Biochemist: An aspartate sits in a loop beside a strand of our target, a DUF3558 domain-containing protein from Actinomycetota.

The target sequence is: MAGKRRIGAVLLALAACSSPGVPPSPWPADAVRDLLESDPAARTALLGTTGGPVYCGVDVLGGSADGRYAYVWADCGTFVRRDGVVEPGTGVSAPVRIDTTERTVELPGDGAAYAVGVRRLFPPELVDRLFQQDVTVDRTQAELLDRAVADLGGG

The starting 63-residue minibinder is: STIAEKFVSAYEFKILMNLGGVDISVELERVSDDSDEYEVTVLTDNDADVTVTVEDGTLTIEV

The two are predicted to dock like this:
């Protein structure tokens, strides 16, 4: 339990400026992004839509020991061009589990369901991190808009 | 206190997180197409004091 009754094993991870208890993701950020931006079920799970251009920024958190799951923080948004202007629509920022075998995407629930969802989807080491994560100033959504302008507005 | 800041440009935006030990869902929806004001819906797992503001496209959440 508490450090597997050997909190000392945590001491052996003094090089754990990274989290040694979390295996690497089986997919790089670009592969996860491509799935989230192209797969209709993933886009529906994230944004409630299957149509229109979707852009995502992905921060890889880790993977499962068996290499099946990728764990990421995803920022996604929809964008449309109207009257010559690219306009943002719906956006989301959340932790996400990718099943790389089935190519499916799951998010934790809203509000009070969040903690239960996080514990169900993510390994304990990531759960601890997700419950202590500080989000500094984050301009990912602005970067997504820049991509959408370049693609849709002829920028 | 614990603070999260995020840029927001979308007409509708949702963020799910645990901040300062509080499970939080924040949903933003612009008041109208021509407004820079947002309706803010905050769902939490308890009665924690949570402050949410949006100014100049920056969402700030403080617990």
């Amino acid at each position: 339990m508490a450090g597997k009754r050997r909190i000392g094993a945590v001491l052996l991870a003094l090089a754990a400026c990274s989290s040694p208890g979390v295996p690497p993701s089986p997919w790089p950020a670009d592969a996860v992004r491509d799935l989230l931006e192209s797969d209709p079920a993933a886009r529906t799970a994230l944004l409630g839509t299957t149509g229109g251009p979707v852009y995502c920024g992905v921060d890889v958190l880790g993977g499962s020991a068996d290499g099946r799951y990728a764990y990421v923080w995803a920022d996604c948004g929809t964008f449309v061009r109207r009257d010559g202007v690219v306009e943002p629509g719906t956006g989301v920022s959340a932790p996400v589990r990718i099943d790389t075998t089935e190519r499916t995407v799951e998010l934790p629930g809203d509000g009070a369901a969040y903690a239960v969802g996080v514990r169900r989807l993510f390994p304990p080491e990531l759960v601890d991190r997700l419950f202590q994560q500080d989000v500094t100033v984050d301009r990912t959504q602005a970067e997504l808009l820049d991509r959408a302008v370049a693609d849709l507005g002829g920028g | 206190s614990t603070i999260a800041e995020k840029f927001v440009s979308a007409y509708e935006f949702k963020i799910l997180m645990n901040l300062g030990g509080v499970d939080i869902s924040v949903e933003l929806e612009r008041v109208s197409d021509d407004s820079d004001e947002y309706e803010v819906t905050v769902l939490t797992d308890n009665d924690a004091d949570v402050t949410v503001t949006v100014e100049d496209g920056t969402l700030t959440i403080e617990v």

How do they meet?

Structural biologist: Every structure and outcome here is computed, and nothing is measured. The binder's second strand pairs its backbone with target G89, G91 and S93. Binder K14 forms a salt bridge with that aspartate, target D110, while binder L16 rests against target A94 and Y114.

Biochemist: Call the best design so far the parent. Are the binder swaps K6Q, Y11W and L43F tolerated without loss of predicted affinity?

Structural biologist: No, predicted affinity drops, so the parent stays. The mutant has no reliable placement. Glutamine cannot keep the first-strand lysine's salt bridges to target D75 and D138, which may contribute.

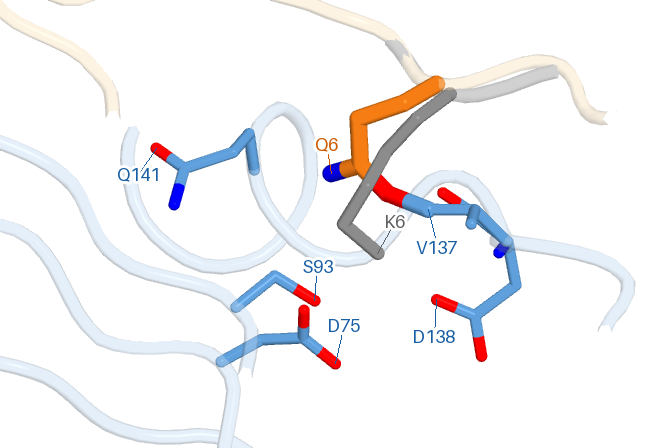
K6Q near target D75, S93 and D138, with the old side chain gray, the new one orange and target residues blue. Only one of the repeated predictions is pictured each time, with dashes for its possible hydrogen bonds; the text counts only contacts that most of the models share.

Biochemist: Claim: the Y11R, E12T, D33E mutant is a better predicted binder. Agree?

Structural biologist: Agreed, it is predicted to bind better and becomes the parent. Binder R11 and T12 keep the backbone pairing, and T12 adds a hydrogen bond to target T90. In a binder loop, the longer E33 reaches target R82 for a salt bridge, despite nearby target E87. Any of these could help.

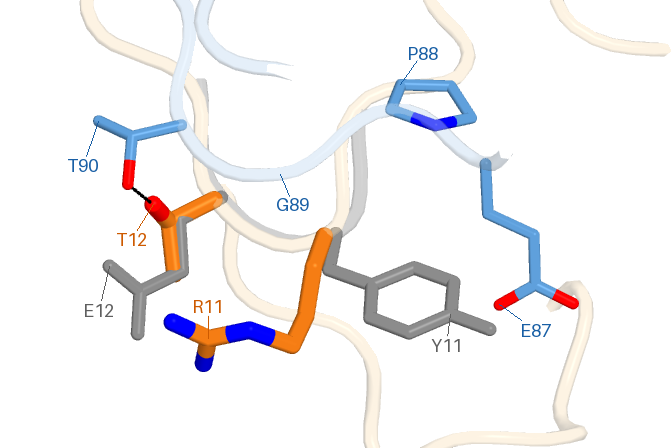
E12T and Y11R beside target E87, P88, G89 and T90.

Biochemist: Which way does binding move with E5P, A10V and E33D?

Structural biologist: Downward, in the prediction. Binder V10 gains contact with target P88 and Q141, but D33 loses the bridge to target R82, and binder K6 loses its bridge to target D75. Proline may also disturb the first strand.

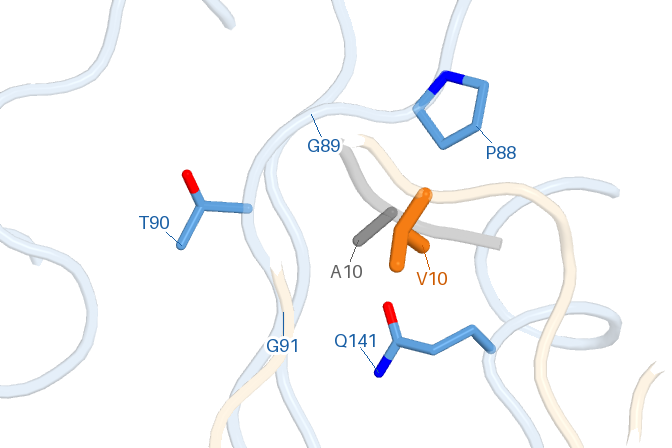
A10V near target P88 and Q141.

Biochemist: Would I3K, F13G and K14I be a step backward?

Structural biologist: Yes, predicted binding worsens greatly, and the docking is uncertain. The second strand gives up both the ring lying against target V92 and Q141 and the charge paired with target D110.

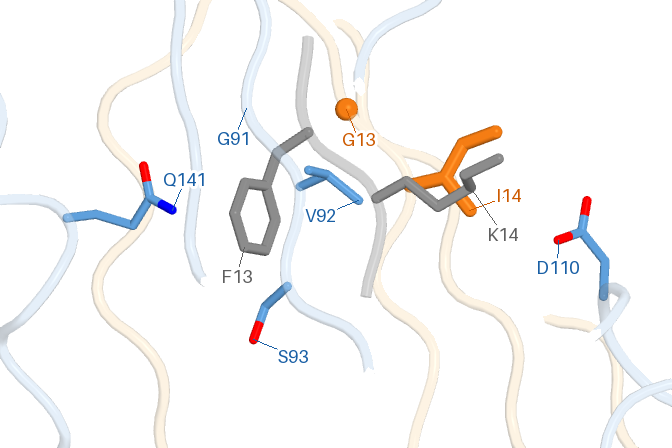
K14I and F13G laid onto the parent's pose, near target V92, D110 and Q141.

Biochemist: Would trading the parent for the K6R, S9D, L19Y mutant improve our hit?

Structural biologist: No, a predicted setback. Binder R6 keeps the salt bridges and hydrogen-bonds to target S93, D9 meets target P88, and Y19 makes no lasting contact. Binder F7 leaves target Q141, but the contacts don't clearly explain the decline.

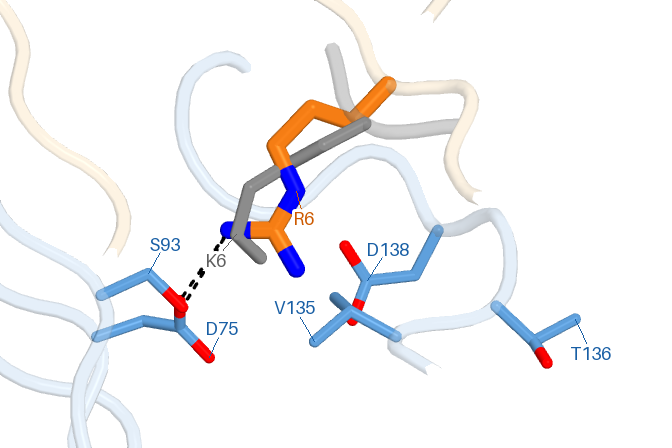
K6R beside target D75, S93 and D138.

Biochemist: Are A4T, E5I and I15T tolerated?

Structural biologist: Yes, and predicted affinity even improves greatly, making this the parent. Binder T2, T4 and K6 gain backbone hydrogen bonds along target V137 and R139, I5 leans on target R139, and T15 hydrogen-bonds to the backbone of target S93. Threonine and isoleucine favor strands, so better pairing plausibly outweighs the lost bridge from binder K6 to target D75. No single swap can take the credit.

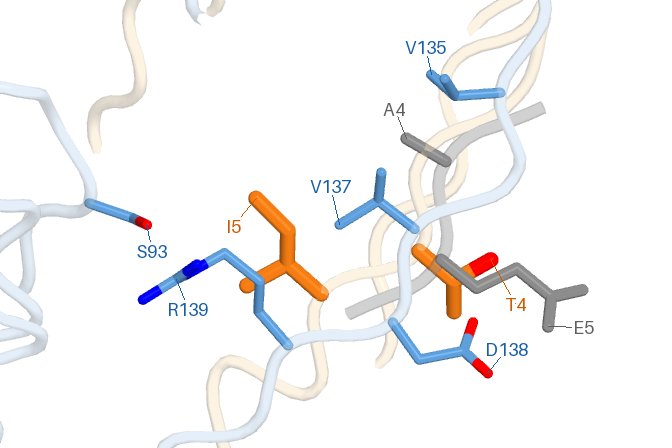
A4T and E5I alongside target V135, V137 and R139.

Biochemist: Claim: N18E, S25K and D45A improve modelled binding. Agree?

Structural biologist: I disagree; modelled binding is far worse, and the binder sits differently. Binder N18's contacts with target Y114 and F131 disappear, as do S25's hydrogen bond to target G111 and D45's contact with target A112.

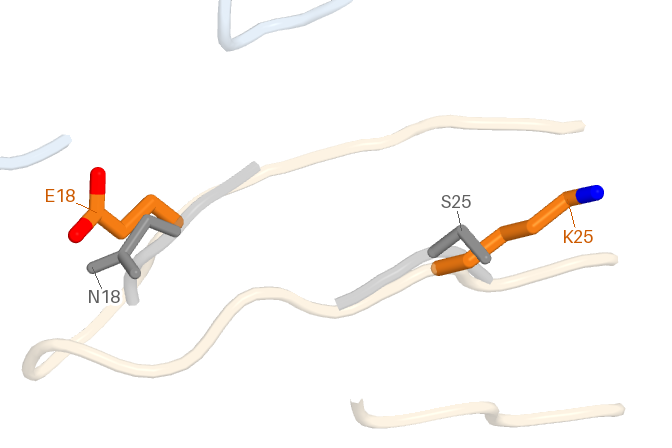
N18E and S25K, with the parent laid onto the new pose.

Biochemist: What is the direction for K14Y, S25N and D45F?

Structural biologist: Steeply downward in predicted binding, with no dependable complex. Tyrosine cannot replace lysine's charge beside target D110, and the other, larger side chains may crowd the target loop at G111 and A112.

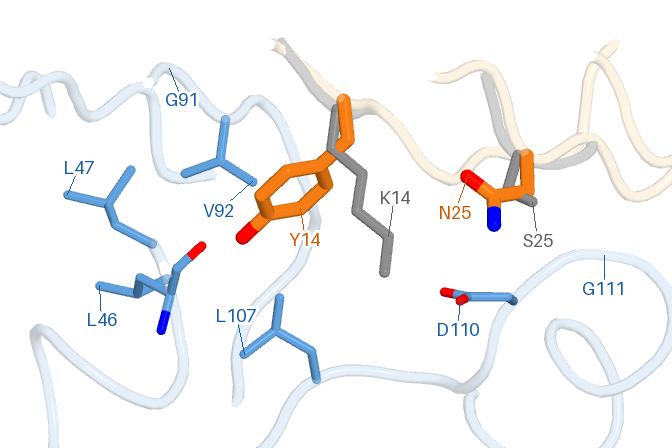
K14Y and S25N laid onto the parent's pose, near target D110 and G111.

Biochemist: Would S1N, R11E and E33M set us back?

Structural biologist: Yes, computed binding falls sharply. Binder E11 takes over the bridge to target R82 from position 33, but lies near the like charge of target E87. Binder N1 remains peripheral, while T2 and I5 lose contacts with target V137 and R139, suggesting a loosened first strand.

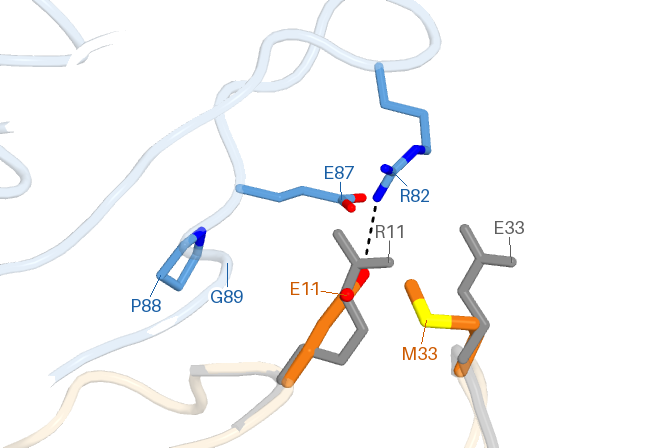
R11E and E33M near target R82 and E87.

Biochemist: Would adopting V8M, K14P and L19I be an improvement?

Structural biologist: No, a large predicted setback, without a convincing placement. Proline removes both the charge facing target D110 and a backbone hydrogen used in strand pairing. Methionine may also fit poorly where binder V8 nestles against target P88, A142 and L145. Binder L19 has no stable contact to lose.

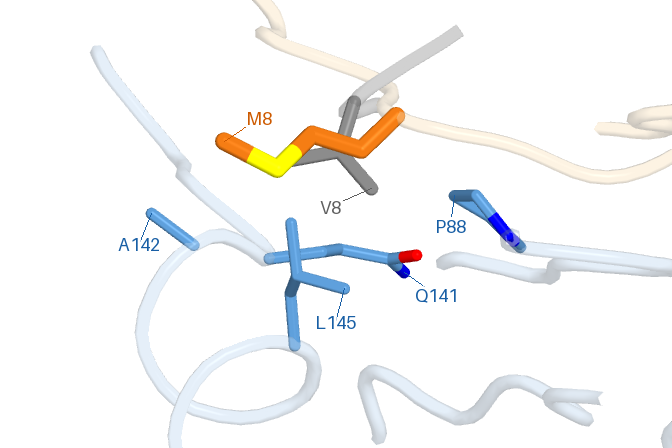
V8M laid onto the parent's pose, among target P88, Q141, A142 and L145.

Biochemist: Can the parent tolerate T15V, L16F and E33L?

Structural biologist: No, much of the predicted affinity is lost. The binder docks differently, with F16 pairing along target V137 and R139, away from leucine's place by target L107 and Y114. The other swaps remove the hydroxyl bonded to target S93 and the charge paired with target R82.

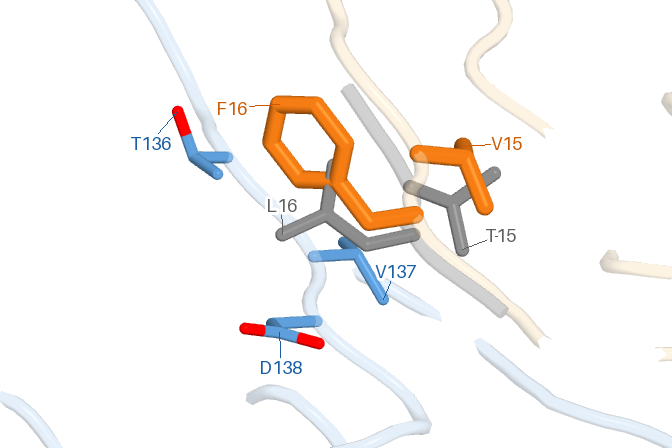
L16F and T15V near target T136, V137 and D138, with the parent laid onto the new pose.

Biochemist: Suppose I claim that V8F, F13Y and N18T beat the parent?

Structural biologist: I disagree; predicted binding is much weaker. In a rearranged complex, binder F8 occupies the patch around target A94 and Y114 that binder L16 holds in the parent. Binder Y13 moves to target S93, and T18 loses contact. Perhaps the new ring competes for that patch.

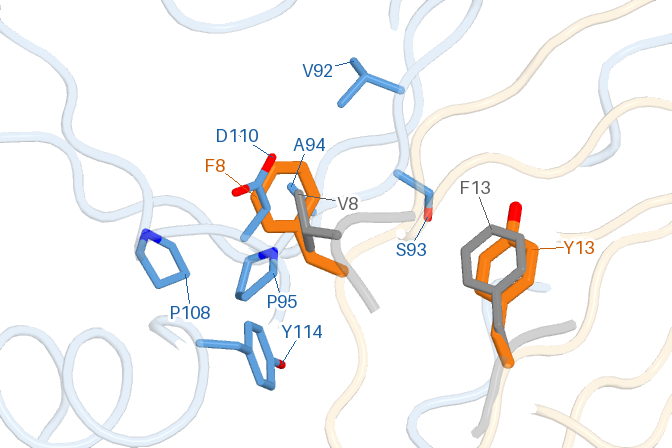
V8F and F13Y near target S93, A94 and Y114, with the parent laid onto the new pose.

Biochemist: Where do I3L, T12N and L16K take binding?

Structural biologist: Far downward, as modelled, and no placement is trustworthy. Lysine would put a charge against target A94, L107 and P108, a probable penalty on such a nonpolar surface. The other swaps alter side chains touching target V137 and T90.

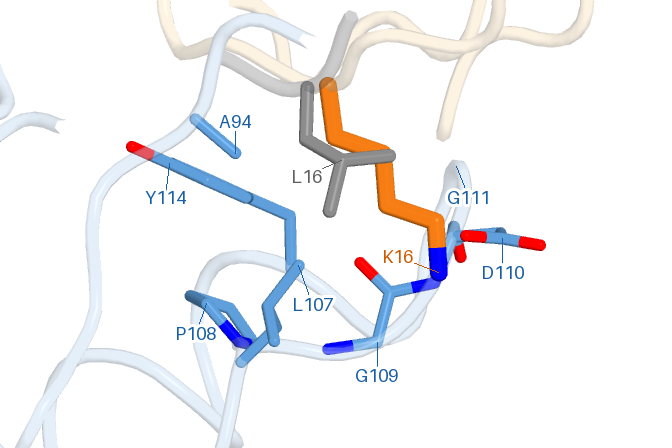
L16K laid onto the parent's pose, among target A94, L107, P108 and Y114.

Biochemist: Are K14Q, I24V and L43Y a step backward?

Structural biologist: Yes, a long one in predicted binding, leaving the pose unresolved. Binder positions 24 and 43 only graze the target, so losing the bridge to target D110 is the natural suspect, though effects on the binder's fold remain possible.

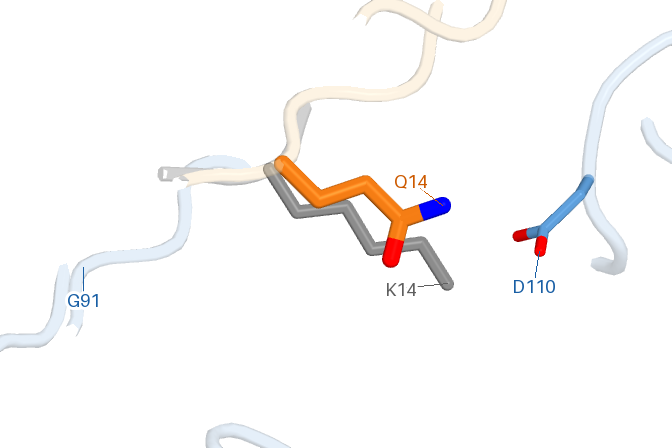
K14Q laid onto the parent's pose, near target G91 and D110.

Biochemist: Would switching to S1M, V8S and A10E improve our hit?

Structural biologist: No, expected binding is far poorer, with no clear docking. Binder S1 and A10 hardly engage the target. Small, polar serine probably cannot reproduce valine's fit against target P88, A142 and L145.

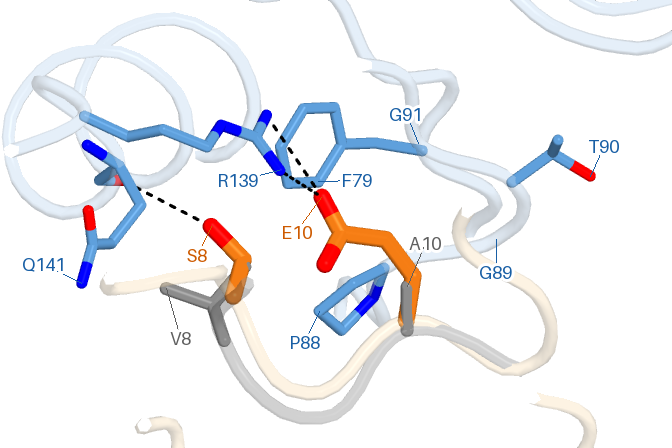
V8S and A10E near target P88, G89 and Q141.

Biochemist: Does predicted affinity survive S1I, S9V and S25R?

Structural biologist: No, it falls heavily in the prediction, and the placement is doubtful. Binder S1 and S9 are marginal contacts. Arginine might seem suited to target D110, but it may be too bulky where the third-strand serine bonds to target G111.

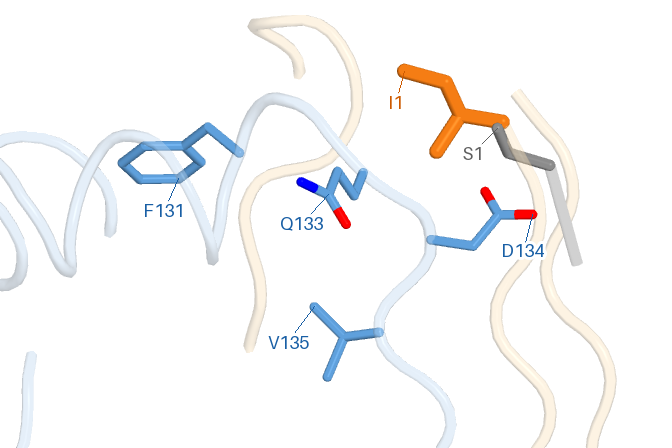
S1I near target Q133, D134 and V135.

Biochemist: Claim: the S1Y, A10E, N18W mutant is the better predicted binder. Agree?

Structural biologist: I disagree; computed binding is far worse, without a settled pose. Tryptophan may overfill asparagine's place against target Y114 and F131. A10E also appears in an earlier losing mutant, so it could share the blame.

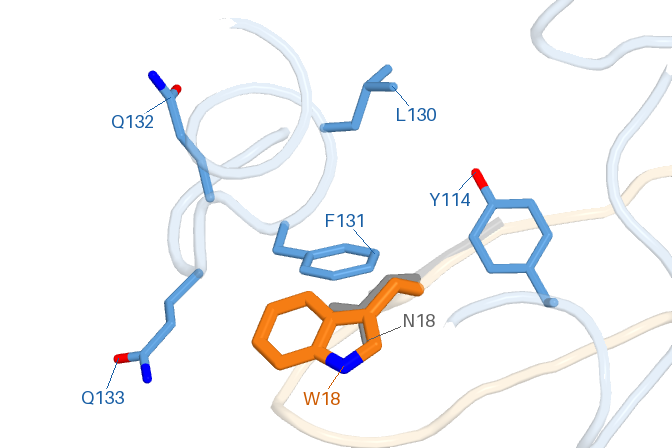
N18W beside target Y114, L130 and F131.

Biochemist: Which direction for I3V, L43I and T44V?

Structural biologist: Sharply downward for predicted binding. The binder shifts, moving position 3 from target V137 to P88 and losing backbone bonds to target V137 and R139. Binder L43 and T44, in the fourth strand, only brush the target in the parent. The contacts don't explain why such mild swaps cause the shift.

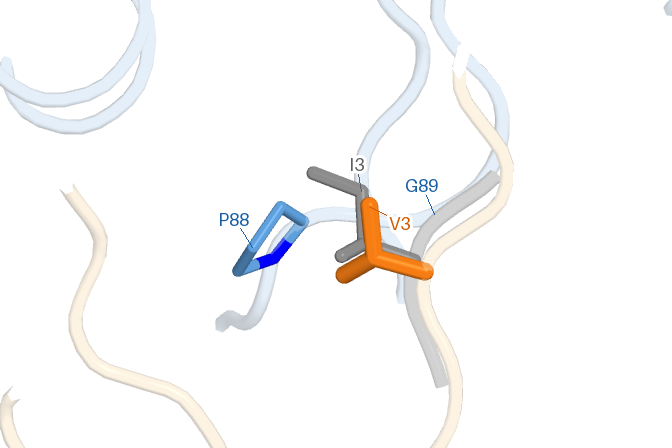
I3V near target P88 and G89, with the parent laid onto the new pose.

Biochemist: Which design comes out best?

Structural biologist: The one carrying A4T, E5I, Y11R, E12T, I15T and D33E. It is predicted to bind far better than the start, with a confidently modelled interface.

Its sequence is: STITIKFVSARTFKTLMNLGGVDISVELERVSEDSDEYEVTVLTDNDADVTVTVEDGTLTIEV

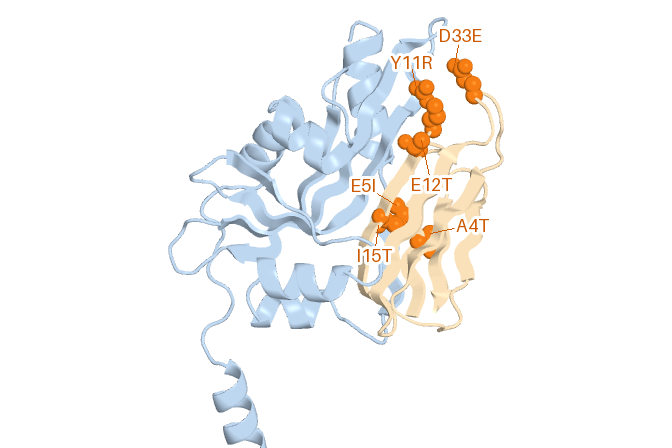
The whole final complex, with the target pale blue, the binder pale orange and side chains that differ from the start as orange spheres.

Biochemist: So what does this target want from a binder?

Structural biologist: The predictions favor backbone pairing along two target stretches: binder positions 2, 4 and 6 against target V135 through Q141, and binder positions 11 to 16 against target P88 through S93. Strand-friendly threonine and isoleucine suit binder positions 2 to 5, while threonines at 12 and 15 add hydrogen bonds.

Around that pairing, they favor nonpolar binder V8, F13 and L16, a positive K14 for target D110, and an acid at 33 long enough to reach target R82. Compact polar side chains suit binder positions 18 and 25.

They disfavor proline in the pairing strands, loss of the charge at 14, charge or an aromatic ring at 16, replacement of the valine at 8, and extra bulk at 18 or 25. Because every mutant combines swaps, each preference remains an inference.